# Editing a minibinder against a bacterial spike base protein

The target was a bacterial spike base protein of the RCAP_Rcc01079 family.

Target sequence, possibly a single domain: MAASRKPVTDSANATAPASGFAAITPHDSTDLTYVTRGVYVGGAGNIVAVDERNNPVTFTGVTAGTVLPIRVRRINSTSTTATSLVALW

Starting binder: SEEEELVERLEELLKMFARKLREKMEDPEQRRGNFRFMFGFMLDQVRELRSKRARRRLIRILRSILAKFRDMPELREDIDEVERELDRLEAES

This is the structural model for those sequences.
């Protein structure tokens, strides 16, 4: 279950893909290539983000320039009005 | 090269971010949180680049953008922290 108290050598990203980023095309059924660590929001609006457990969460009124520090697998197109979204992983 | 193209795309992202943070974000704590996240991400990009040329280029870009935030006192400590890490990374390259 929980990693024990082994804080030392194993980095959190030892087996994860290298960091990266890519523009997000919101889609109601297509997942992102990688779960994000953040989502940059270039144009203000609402965002329907689907978390790792496949639960949708709506962020309303997100200000342009915000980086949401969220782990999401997908951004739905329905009800998402924010634009210029970039996945950071 | 692939890494040089990546650095160009990172520069575009960072410039958009910097402009929006300055123009659209009024709350100092919100500015600080977004700044820290984005520059933390950018520092990881520097660490992961394999080409010395690409790394040096990204470091130069980060320093250039950081200079534009010097007039925001709420970011002073964070800017200094990023600059120190850039100094360390540059010395390794």
């Amino acid at each position: 279950m929980a990693a024990s108290r082994k804080p030392v050598t194993d980095s959190a990203n030892a087996t994860a893909p290298a960091s990266g980023f890519a523009a997000i095309t919101p889609h109601d059924s297509t997942d992102l290539t990688y779960v994000t660590r953040g989502v940059y929001v270039g144009g203000a609006g609402n965002i329907v983000a689907v978390d790792e457990r496949n639960n949708p969460v709506t962020f309303t009124g997100v200000t342009a320039g915000t980086v949401l520090p969220i782990r999401v697998r997908r951004i739905n197109s329905t009800s998402t009005t924010a634009t210029s979204l970039v996945a950071l992983w | 090269s692939e890494e040089e193209e990546l650095v160009e795309r990172l520069e575009e992202l960072l410039k958009m971010f910097a402009r929006k943070l300055r123009e659209k974000m009024e709350d100092p704590e919100q500015r600080r949180g977004n700044f820290r996240f984005m520059f933390g991400f950018m520092l990881d990009q520097v660490r992961e680049l394999r080409s010395k040329r690409a790394r040096r280029r990204l470091i130069r870009i980060l320093r250039s953008i950081l200079a534009k935030f010097r007039d925001m006192p709420e970011l002073r400590e964070d800017i200094d922290e990023v600059e120190r890490e850039l100094d360390r990374l540059e010395a390794e390259s």

All structures and binding outcomes here were predicted by computer, and none was measured.

## The second helix

The first candidate combined Asn34Ser, Phe41Val and Gln45Val in the binder's second helix. Asn34 had touched the target's Thr66 and hydrogen-bonded to its Val67 backbone. Phe41 had rested on target Gly20, Phe21 and Leu88, while Gln45 only grazed Ser19 and Gly20.

Together, the edits sharply decreased predicted affinity, and the starting binder remained the working design. No reliable pose emerged. Shrinking Phe41 may have left a hydrophobic patch uncovered, though any of the edits could have contributed.

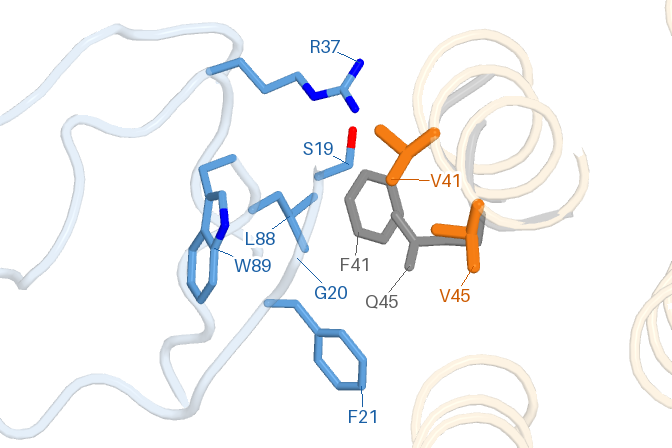
Phe41Val and Gln45Val laid onto the earlier pose near target Ser19, Phe21 and Leu88, with old side chains gray, new ones orange and target residues blue. These views use one predicted model apiece and draw its polar contacts as dashes; the text goes by what most predictions agree on, which may be fewer bonds.

Next came Gly40Asp alone, at a second-helix position with no steady target contact.

With this edit included, the binder was predicted to outbind the working design, and so replaced it. Asp40 only brushed the target's Arg37, but binder Phe41 now leaned on that arginine and Gln45 hydrogen-bonded to target Ser19. Replacing flexible glycine may have steadied the helix, and a negative charge near Arg37 may also have helped.

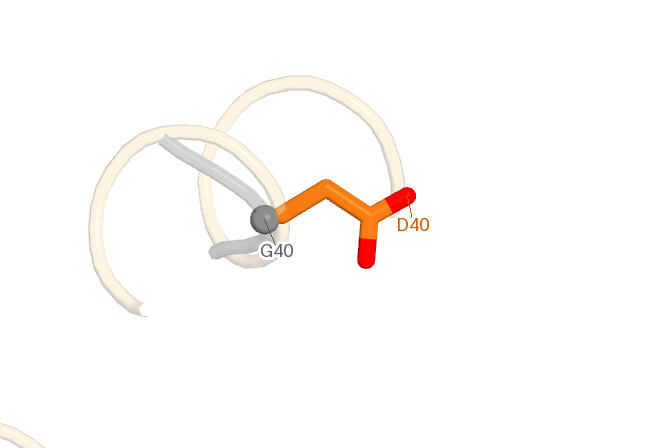
Gly40Asp, with no target residue close enough to be drawn.

## Around the target's Tyr40 and Val67

The next candidate joined Met16Asp, Glu26Pro and Asn34Ser. In the first helix, Met16 had lain against target Tyr40. Glu26, in the connecting loop, had no steady contact, and Asn34 held target Thr66 and the Val67 backbone.

In this variant, predicted recognition of the target was far better, and all three edits were carried forward. Asp16 hydrogen-bonded to target Tyr40, while Ser34 kept the Val67 backbone bond and also nestled against that residue. Binder Phe17 gained a backbone hydrogen bond with Tyr40, and Lys20 bonded to the target's Gly42 backbone. This polar network plausibly helped, and Pro26, still away from the target, may have stiffened the loop. No single edit could be credited.

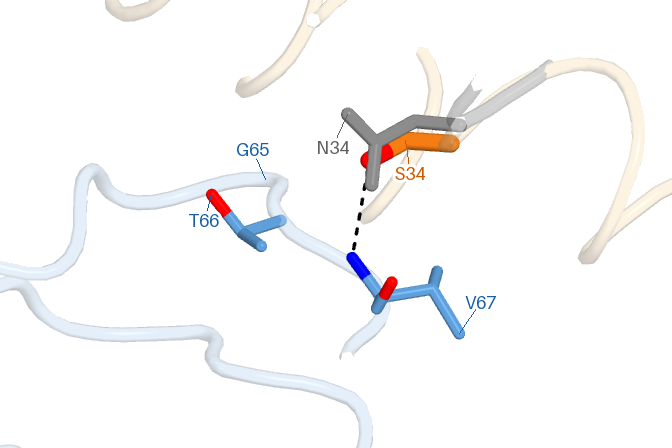
Asn34Ser beside target Gly65, Thr66 and Val67.

Leu13Tyr, Lys20His and Met38Phe each introduced a ring. Leu13 had sat among target Phe21, Tyr40 and Val86; Lys20 had reached the Gly42 backbone and Ala64; Met38 had covered Tyr40 and Val67.

This candidate was predicted to bind much worse, and it was dropped. Its placement on the target was uncertain. The rings may have crowded the space around target Tyr40, and histidine may have lacked lysine's reach.

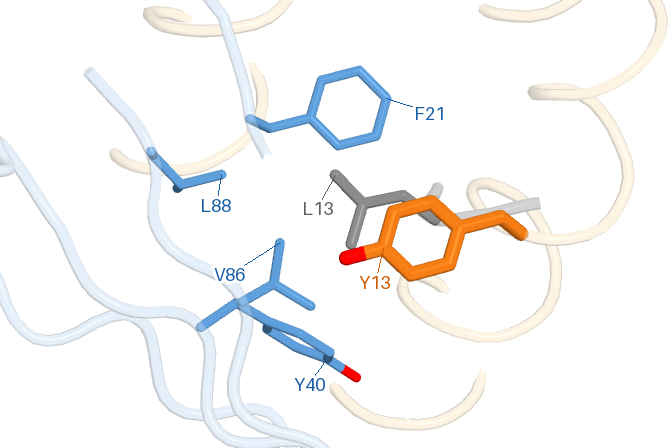
Leu13Tyr laid onto the earlier pose among target Phe21, Tyr40, Val86 and Leu88.

## The patch around the target's Leu88

Phe37Asp, Phe41Gln and Asp44Pro all fell along the second helix. Phe37 had spanned target Arg37, Gly38, Val67, Pro69 and Leu88. Phe41 had covered Gly20, Phe21 and Leu88, and Asp44 had formed a salt bridge with Arg37.

These edits greatly lowered the computed affinity, leaving no trustworthy pose, and were discarded. Polar groups are poor partners for a hydrophobic surface, and proline would both remove the salt bridge and risk kinking the helix.

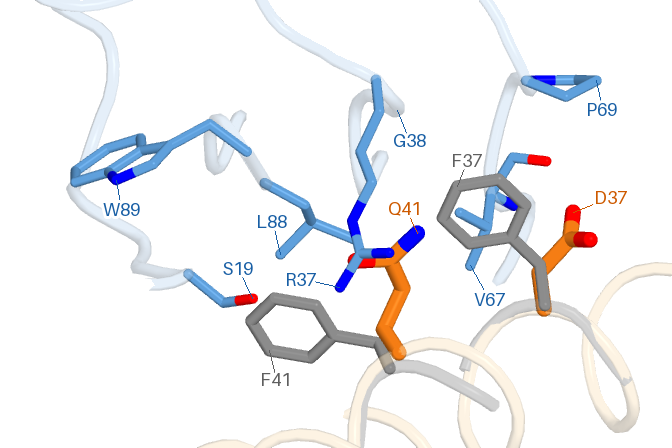
Phe41Gln and Phe37Asp laid onto the earlier pose near target Arg37, Val67, Pro69 and Leu88.

Phe37Thr then changed only the ring that stretched from target Arg37 and Leu88 to Val67 and Pro69.

Carrying this edit, the binder was expected to track the working design closely, and Phe37 stayed. Thr37 touched just target Val67 and Pro69, and binder Glu48 lost contact with Ala18. The ring's wide footprint was apparently dispensable, perhaps because threonine's methyl group preserved enough packing.

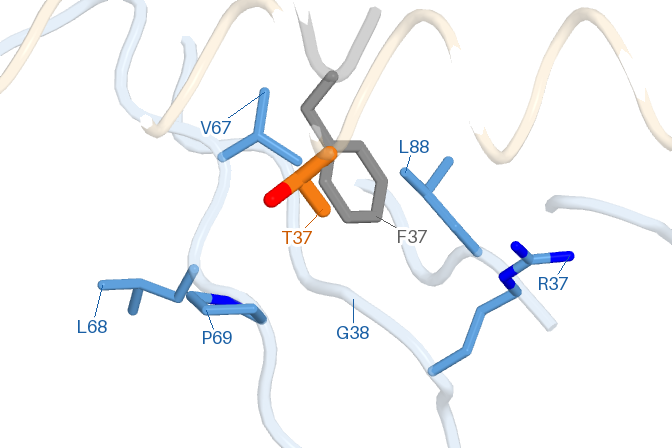
Phe37Thr among target Arg37, Val67, Pro69 and Leu88.

Another candidate changed that ring through Phe37Asp, alongside Leu13Ile and Lys24Ala in the first helix. Leu13 had contacted target Phe21, Tyr40 and Val86, and Lys24 had rested on Ala64.

Modelled recognition was poorer, so the edits were set aside. Ile13 reached only target Phe21 and Asp37 only Val67, while Ala24 still met Ala64. Binder Phe17 also left Val67, and Glu48 lost its bond to the Ser19 backbone. Thinner packing at position 13 and a charge against Val67 were both plausible costs.

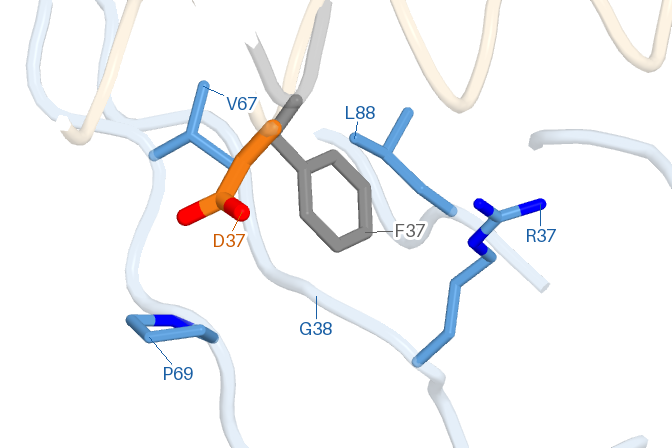
Phe37Asp near target Arg37, Val67, Pro69 and Leu88.

Lys24Glu, Phe41Leu and Gln45Met came next. Lys24 had touched target Ala64, Phe41 had covered Gly20, Phe21 and Leu88, and Gln45 had sat at the edge by Ser19 and Gly20.

Here the prediction was about the same binding, and the working design stood. Glu24 still touched target Ala64 despite its reversed charge, Leu41 met Arg37 and Leu88, and Met45 lay against Ser19. Leucine seemed a workable hydrophobic substitute at position 41, although the other edits could have masked a cost.

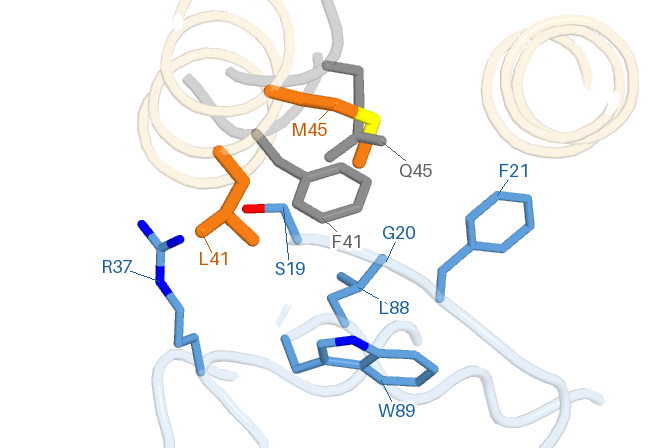
Phe41Leu and Gln45Met near target Ser19, Phe21, Arg37 and Leu88.

## Both helices along the target's strands

The following candidate carried Leu13Val, Gln30Tyr and Ser34Ala. Leu13 had bridged target Phe21, Tyr40 and Val86, and Gln30 had skimmed Thr63. Ser34 had touched Thr66 and Val67, bonding to the latter's backbone.

The combination strongly decreased predicted affinity and was not kept. Val13 retained only target Phe21, Tyr30 grazed Thr66 and Val67, and Ala34 made no steady contact. Binder Phe17 also lost its backbone bond with Tyr40. Removing serine's hydroxyl while shortening Leu13 probably loosened both helices.

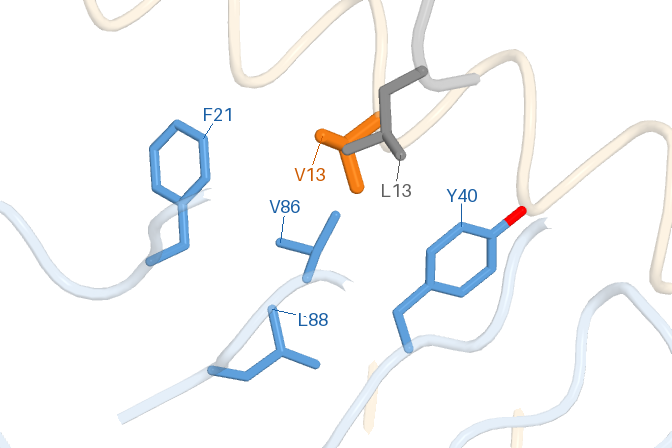
Leu13Val among target Phe21, Tyr40, Val86 and Leu88.

Asp16Met, Phe37Ala and Glu48Asp were tried together. Asp16 had hydrogen-bonded to target Tyr40, and Phe37 had covered the patch around Val67. Glu48 had touched Ala18 and bonded to both the side chain and backbone of Ser19.

With these edits, the binder was predicted to underperform the working design, which was retained. Met16 scarcely reached target Tyr40, Ala37 touched only Val67, and Asp48 bonded to Ser19 but not its backbone. The bonds from binder Phe17 to Tyr40 and Lys20 to Gly42 vanished too, suggesting that Asp16 had supported that network.

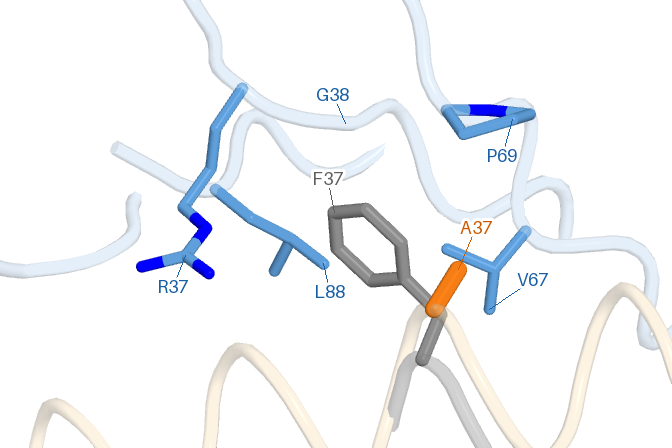
Phe37Ala near target Arg37, Val67, Pro69 and Leu88.

Leu13Val then appeared with Leu21Met and Phe41Leu. Leu13 and Phe41 had both pressed on target Phe21, also reaching Val86 and Leu88 respectively. Binder Leu21, in the first helix, had only brushed Gly65.

Predicted recognition was poorer, and the candidate was dropped. Val13 touched only target Tyr40, Leu41 met Arg37 and Leu88, and Met21 remained marginal. Neither shortened residue covered target Phe21 any longer. Since Phe41Leu had been tolerated earlier, suspicion fell on Val13 or on the pairing.

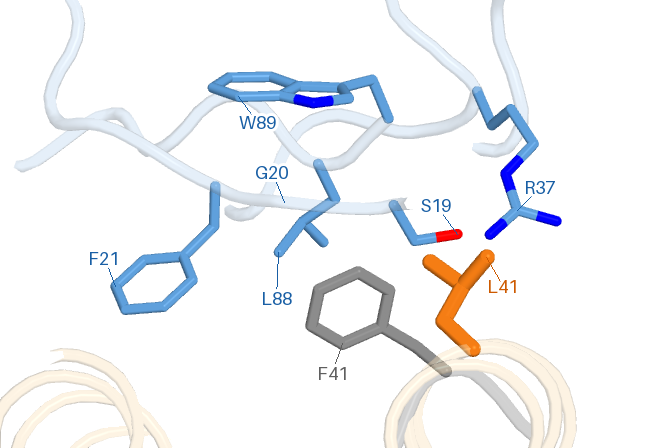
Phe41Leu near target Phe21, Arg37 and Leu88.

## The first helix and the target's Phe21

Leu6Arg, Leu10Ala and Phe17Leu all lay in the first helix. Leu6 and Leu10 had rested on target Phe21. Phe17 had contacted Tyr40 and Val67 and made a backbone hydrogen bond with Tyr40.

The modelled result was better binding, and this became the working design. Arg6 and Ala10 both still met target Phe21, and Leu17 kept its Tyr40 contacts while giving up Val67. Binder Asp16 now packed against Tyr40, and Lys20 and Leu21 against Gly65. Smaller side chains at 10 and 17 may have let the helix settle closer, though their effects were not separated from Arg6's.

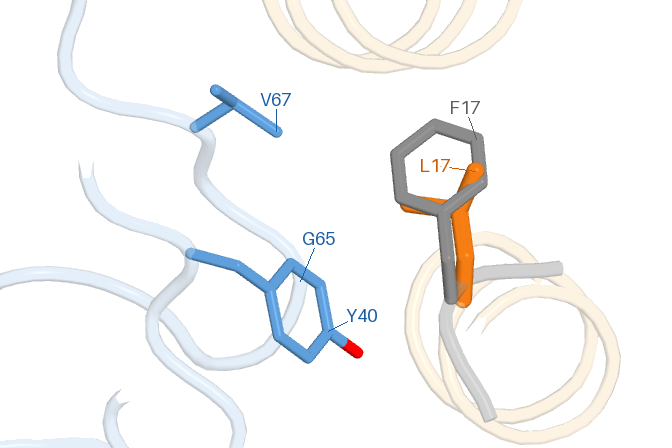
Phe17Leu beside target Tyr40, Gly65 and Val67.

Leu13Val, Asp16Glu and Leu17Val altered the same helix. All three original residues had touched target Tyr40, with Asp16 and Leu17 hydrogen-bonding to it and Leu13 also reaching Phe21 and Val86.

These edits decreased the expected affinity and were discarded. Glu16 kept its Tyr40 contacts, but Val13 held only target Phe21, and Val17 touched Tyr40 without the backbone bond. Valine is shorter than leucine and less at home in a helix, which may explain the loss.

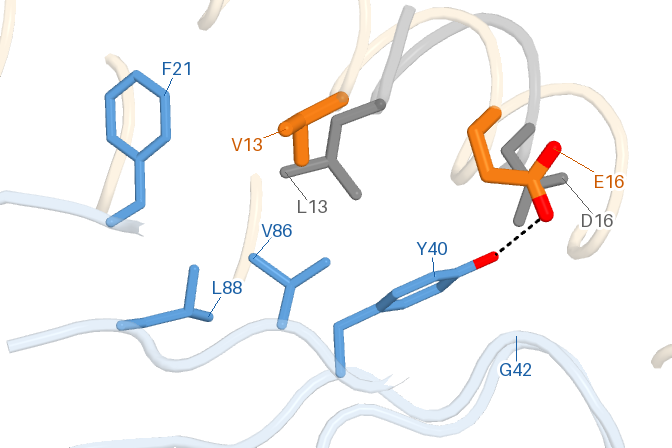
Leu13Val and Asp16Glu near target Phe21, Tyr40 and Val86.

The next candidate combined Arg6Trp, Met25Ser and Phe41Met. Arg6 had lain on target Phe21, and the loop's Met25 across Thr63, Gly65 and Thr66. Phe41 had covered Gly20, Phe21, Arg37 and Leu88.

So edited, the binder was predicted to fall far behind the working design, which stayed. Trp6 moved to target Gly20, Ser25 barely reached Ala64 and Gly65, and Met41 met Arg37, Leu88 and Trp89. Binder Arg9 lost its bond to the Phe21 backbone, and Leu17 its bond with Tyr40. Rearranged packing around target Phe21 may have displaced the first helix.

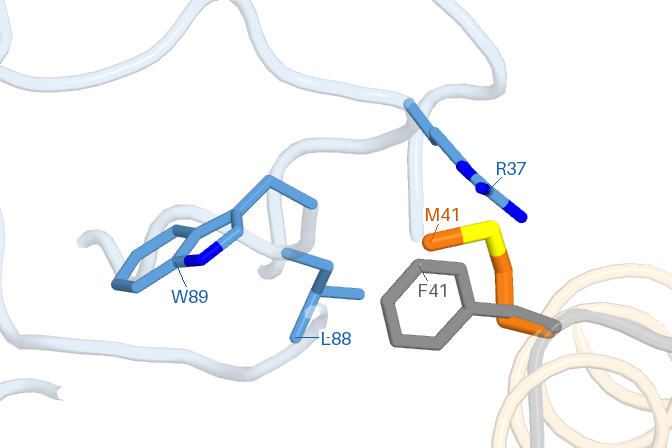
Phe41Met near target Arg37, Leu88 and Trp89, with the old binder laid onto the new pose.

## The rim of the interface

Lys20Leu, Phe41Asp and Glu48Asp spanned the site. Lys20 had bonded to the target's Gly42 backbone and touched Ala64 and Gly65. Phe41 had covered the Phe21 and Leu88 patch, and Glu48 had bonded to Ser19.

Computed recognition was far poorer, with no dependable pose, and the edits were dropped. Leucine cannot supply lysine's side-chain hydrogen bond, and aspartate at 41 would probably bury a charge against hydrophobic residues.

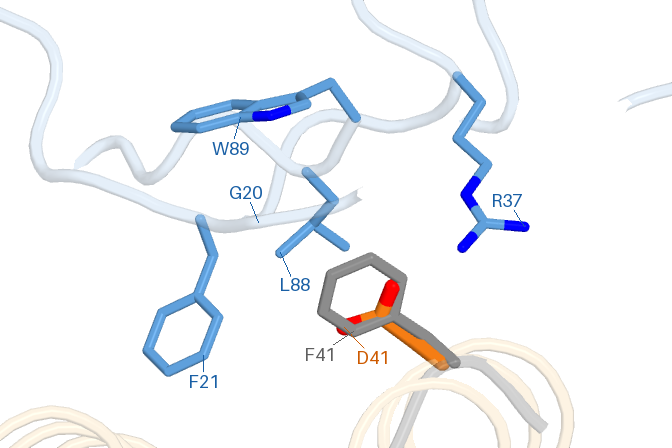
Phe41Asp laid onto the earlier pose near target Phe21, Arg37 and Leu88.

Met25Gln changed only the loop residue lying across target Thr63, Gly65 and Thr66.

This variant was predicted to bind about the same, and Met25 stayed. Gln25 kept only target Thr63, while binder Ser34 traded a bond to the Gly65 backbone for packing against Val67. Methionine's wider coverage apparently added little.

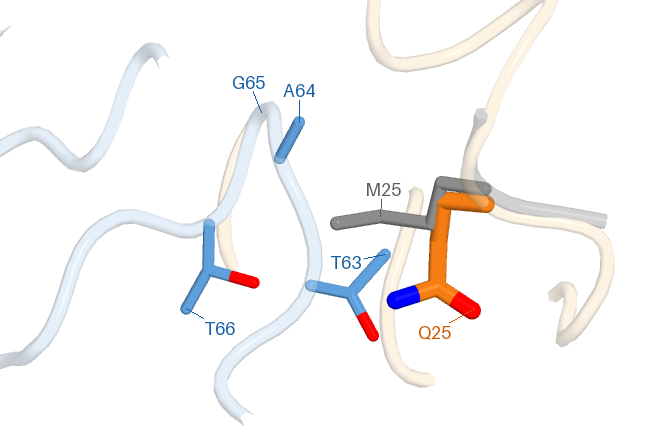
Met25Gln beside target Thr63, Ala64, Gly65 and Thr66.

Ser34Leu replaced the serine that hydrogen-bonded to the backbone of target Gly65 and Val67.

This edit alone sharply decreased predicted affinity and was not kept. Leu34 touched target Val67 but made neither bond. Binder Leu17 lost its bond with Tyr40, Leu21 left Gly65, and Met38 left Tyr40. A bulky nonpolar group probably both left the target's backbone unpaired and pushed neighbouring residues away.

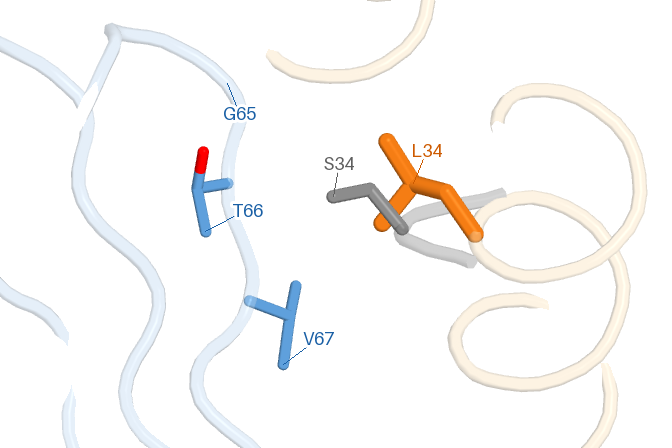
Ser34Leu beside target Gly65, Thr66 and Val67.

Gln30Tyr changed a second-helix residue that had only skimmed target Thr63.

With it, the binder was expected to stay level with the working design, and Gln30 remained. Tyr30 made no steady contact, though binder Ser34 gained packing against target Val67. The position seemed peripheral, suggesting that the earlier loss involving Gln30Tyr came from Leu13Val, Ser34Ala or both.

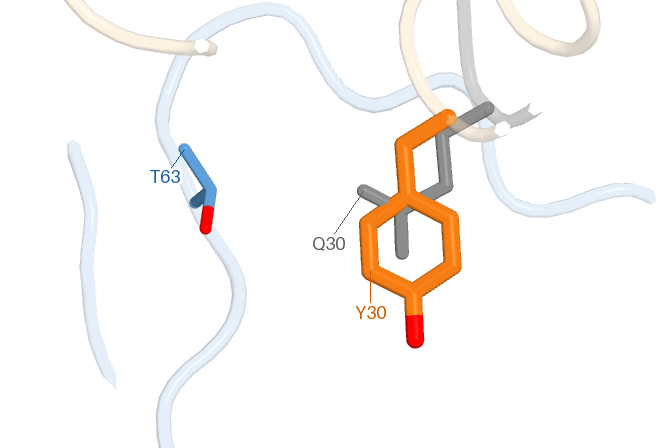
Gln30Tyr near target Thr63.

## What this target wants from a binder

The best design carried Leu6Arg, Leu10Ala, Met16Asp, Phe17Leu, Glu26Pro, Asn34Ser and Gly40Asp. It was predicted to bind far better than the start, with a confidently modelled interface.

Final sequence: SEEEERVERAEELLKDLARKLREKMPDPEQRRGSFRFMFDFMLDQVRELRSKRARRRLIRILRSILAKFRDMPELREDIDEVERELDRLEAES

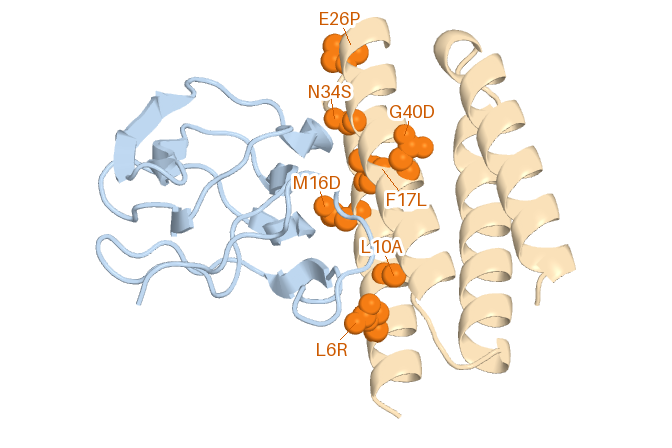
The final complex, with the target pale blue, the binder pale orange and side chains that differ from the start as orange spheres.

The predictions favored well-fitted hydrophobic side chains over the target's Phe21, Tyr40, Val86 and Leu88. Binder position 13 did best as leucine, and 41 as phenylalanine, with leucine tolerated there once. Every candidate that changed Leu13 or made 41 polar fared worse, although each carried other edits. Bigger was not always preferred: Ala10 and Leu17 arrived in an improvement, and threonine could replace Phe37.

Around that core, the predictions favored polar partners. The clearest was a small hydrogen-bonding residue at binder position 34, facing the backbone of target Gly65 and Val67. Asp16 paired with target Tyr40, Lys20 with Gly42, Arg9 with the Phe21 backbone, Asp44 with Arg37, and Gln45 and Glu48 with Ser19, though none of these was tested alone. Aspartate was preferred to glycine at binder position 40, while 24, 25 and 30 tolerated some change.

Above all, the predictions argued against a nonpolar residue at binder position 34. With less certainty, they also disfavored valine or isoleucine at 13, aspartate at 37 or 41, added rings around target Tyr40, and proline within the second helix.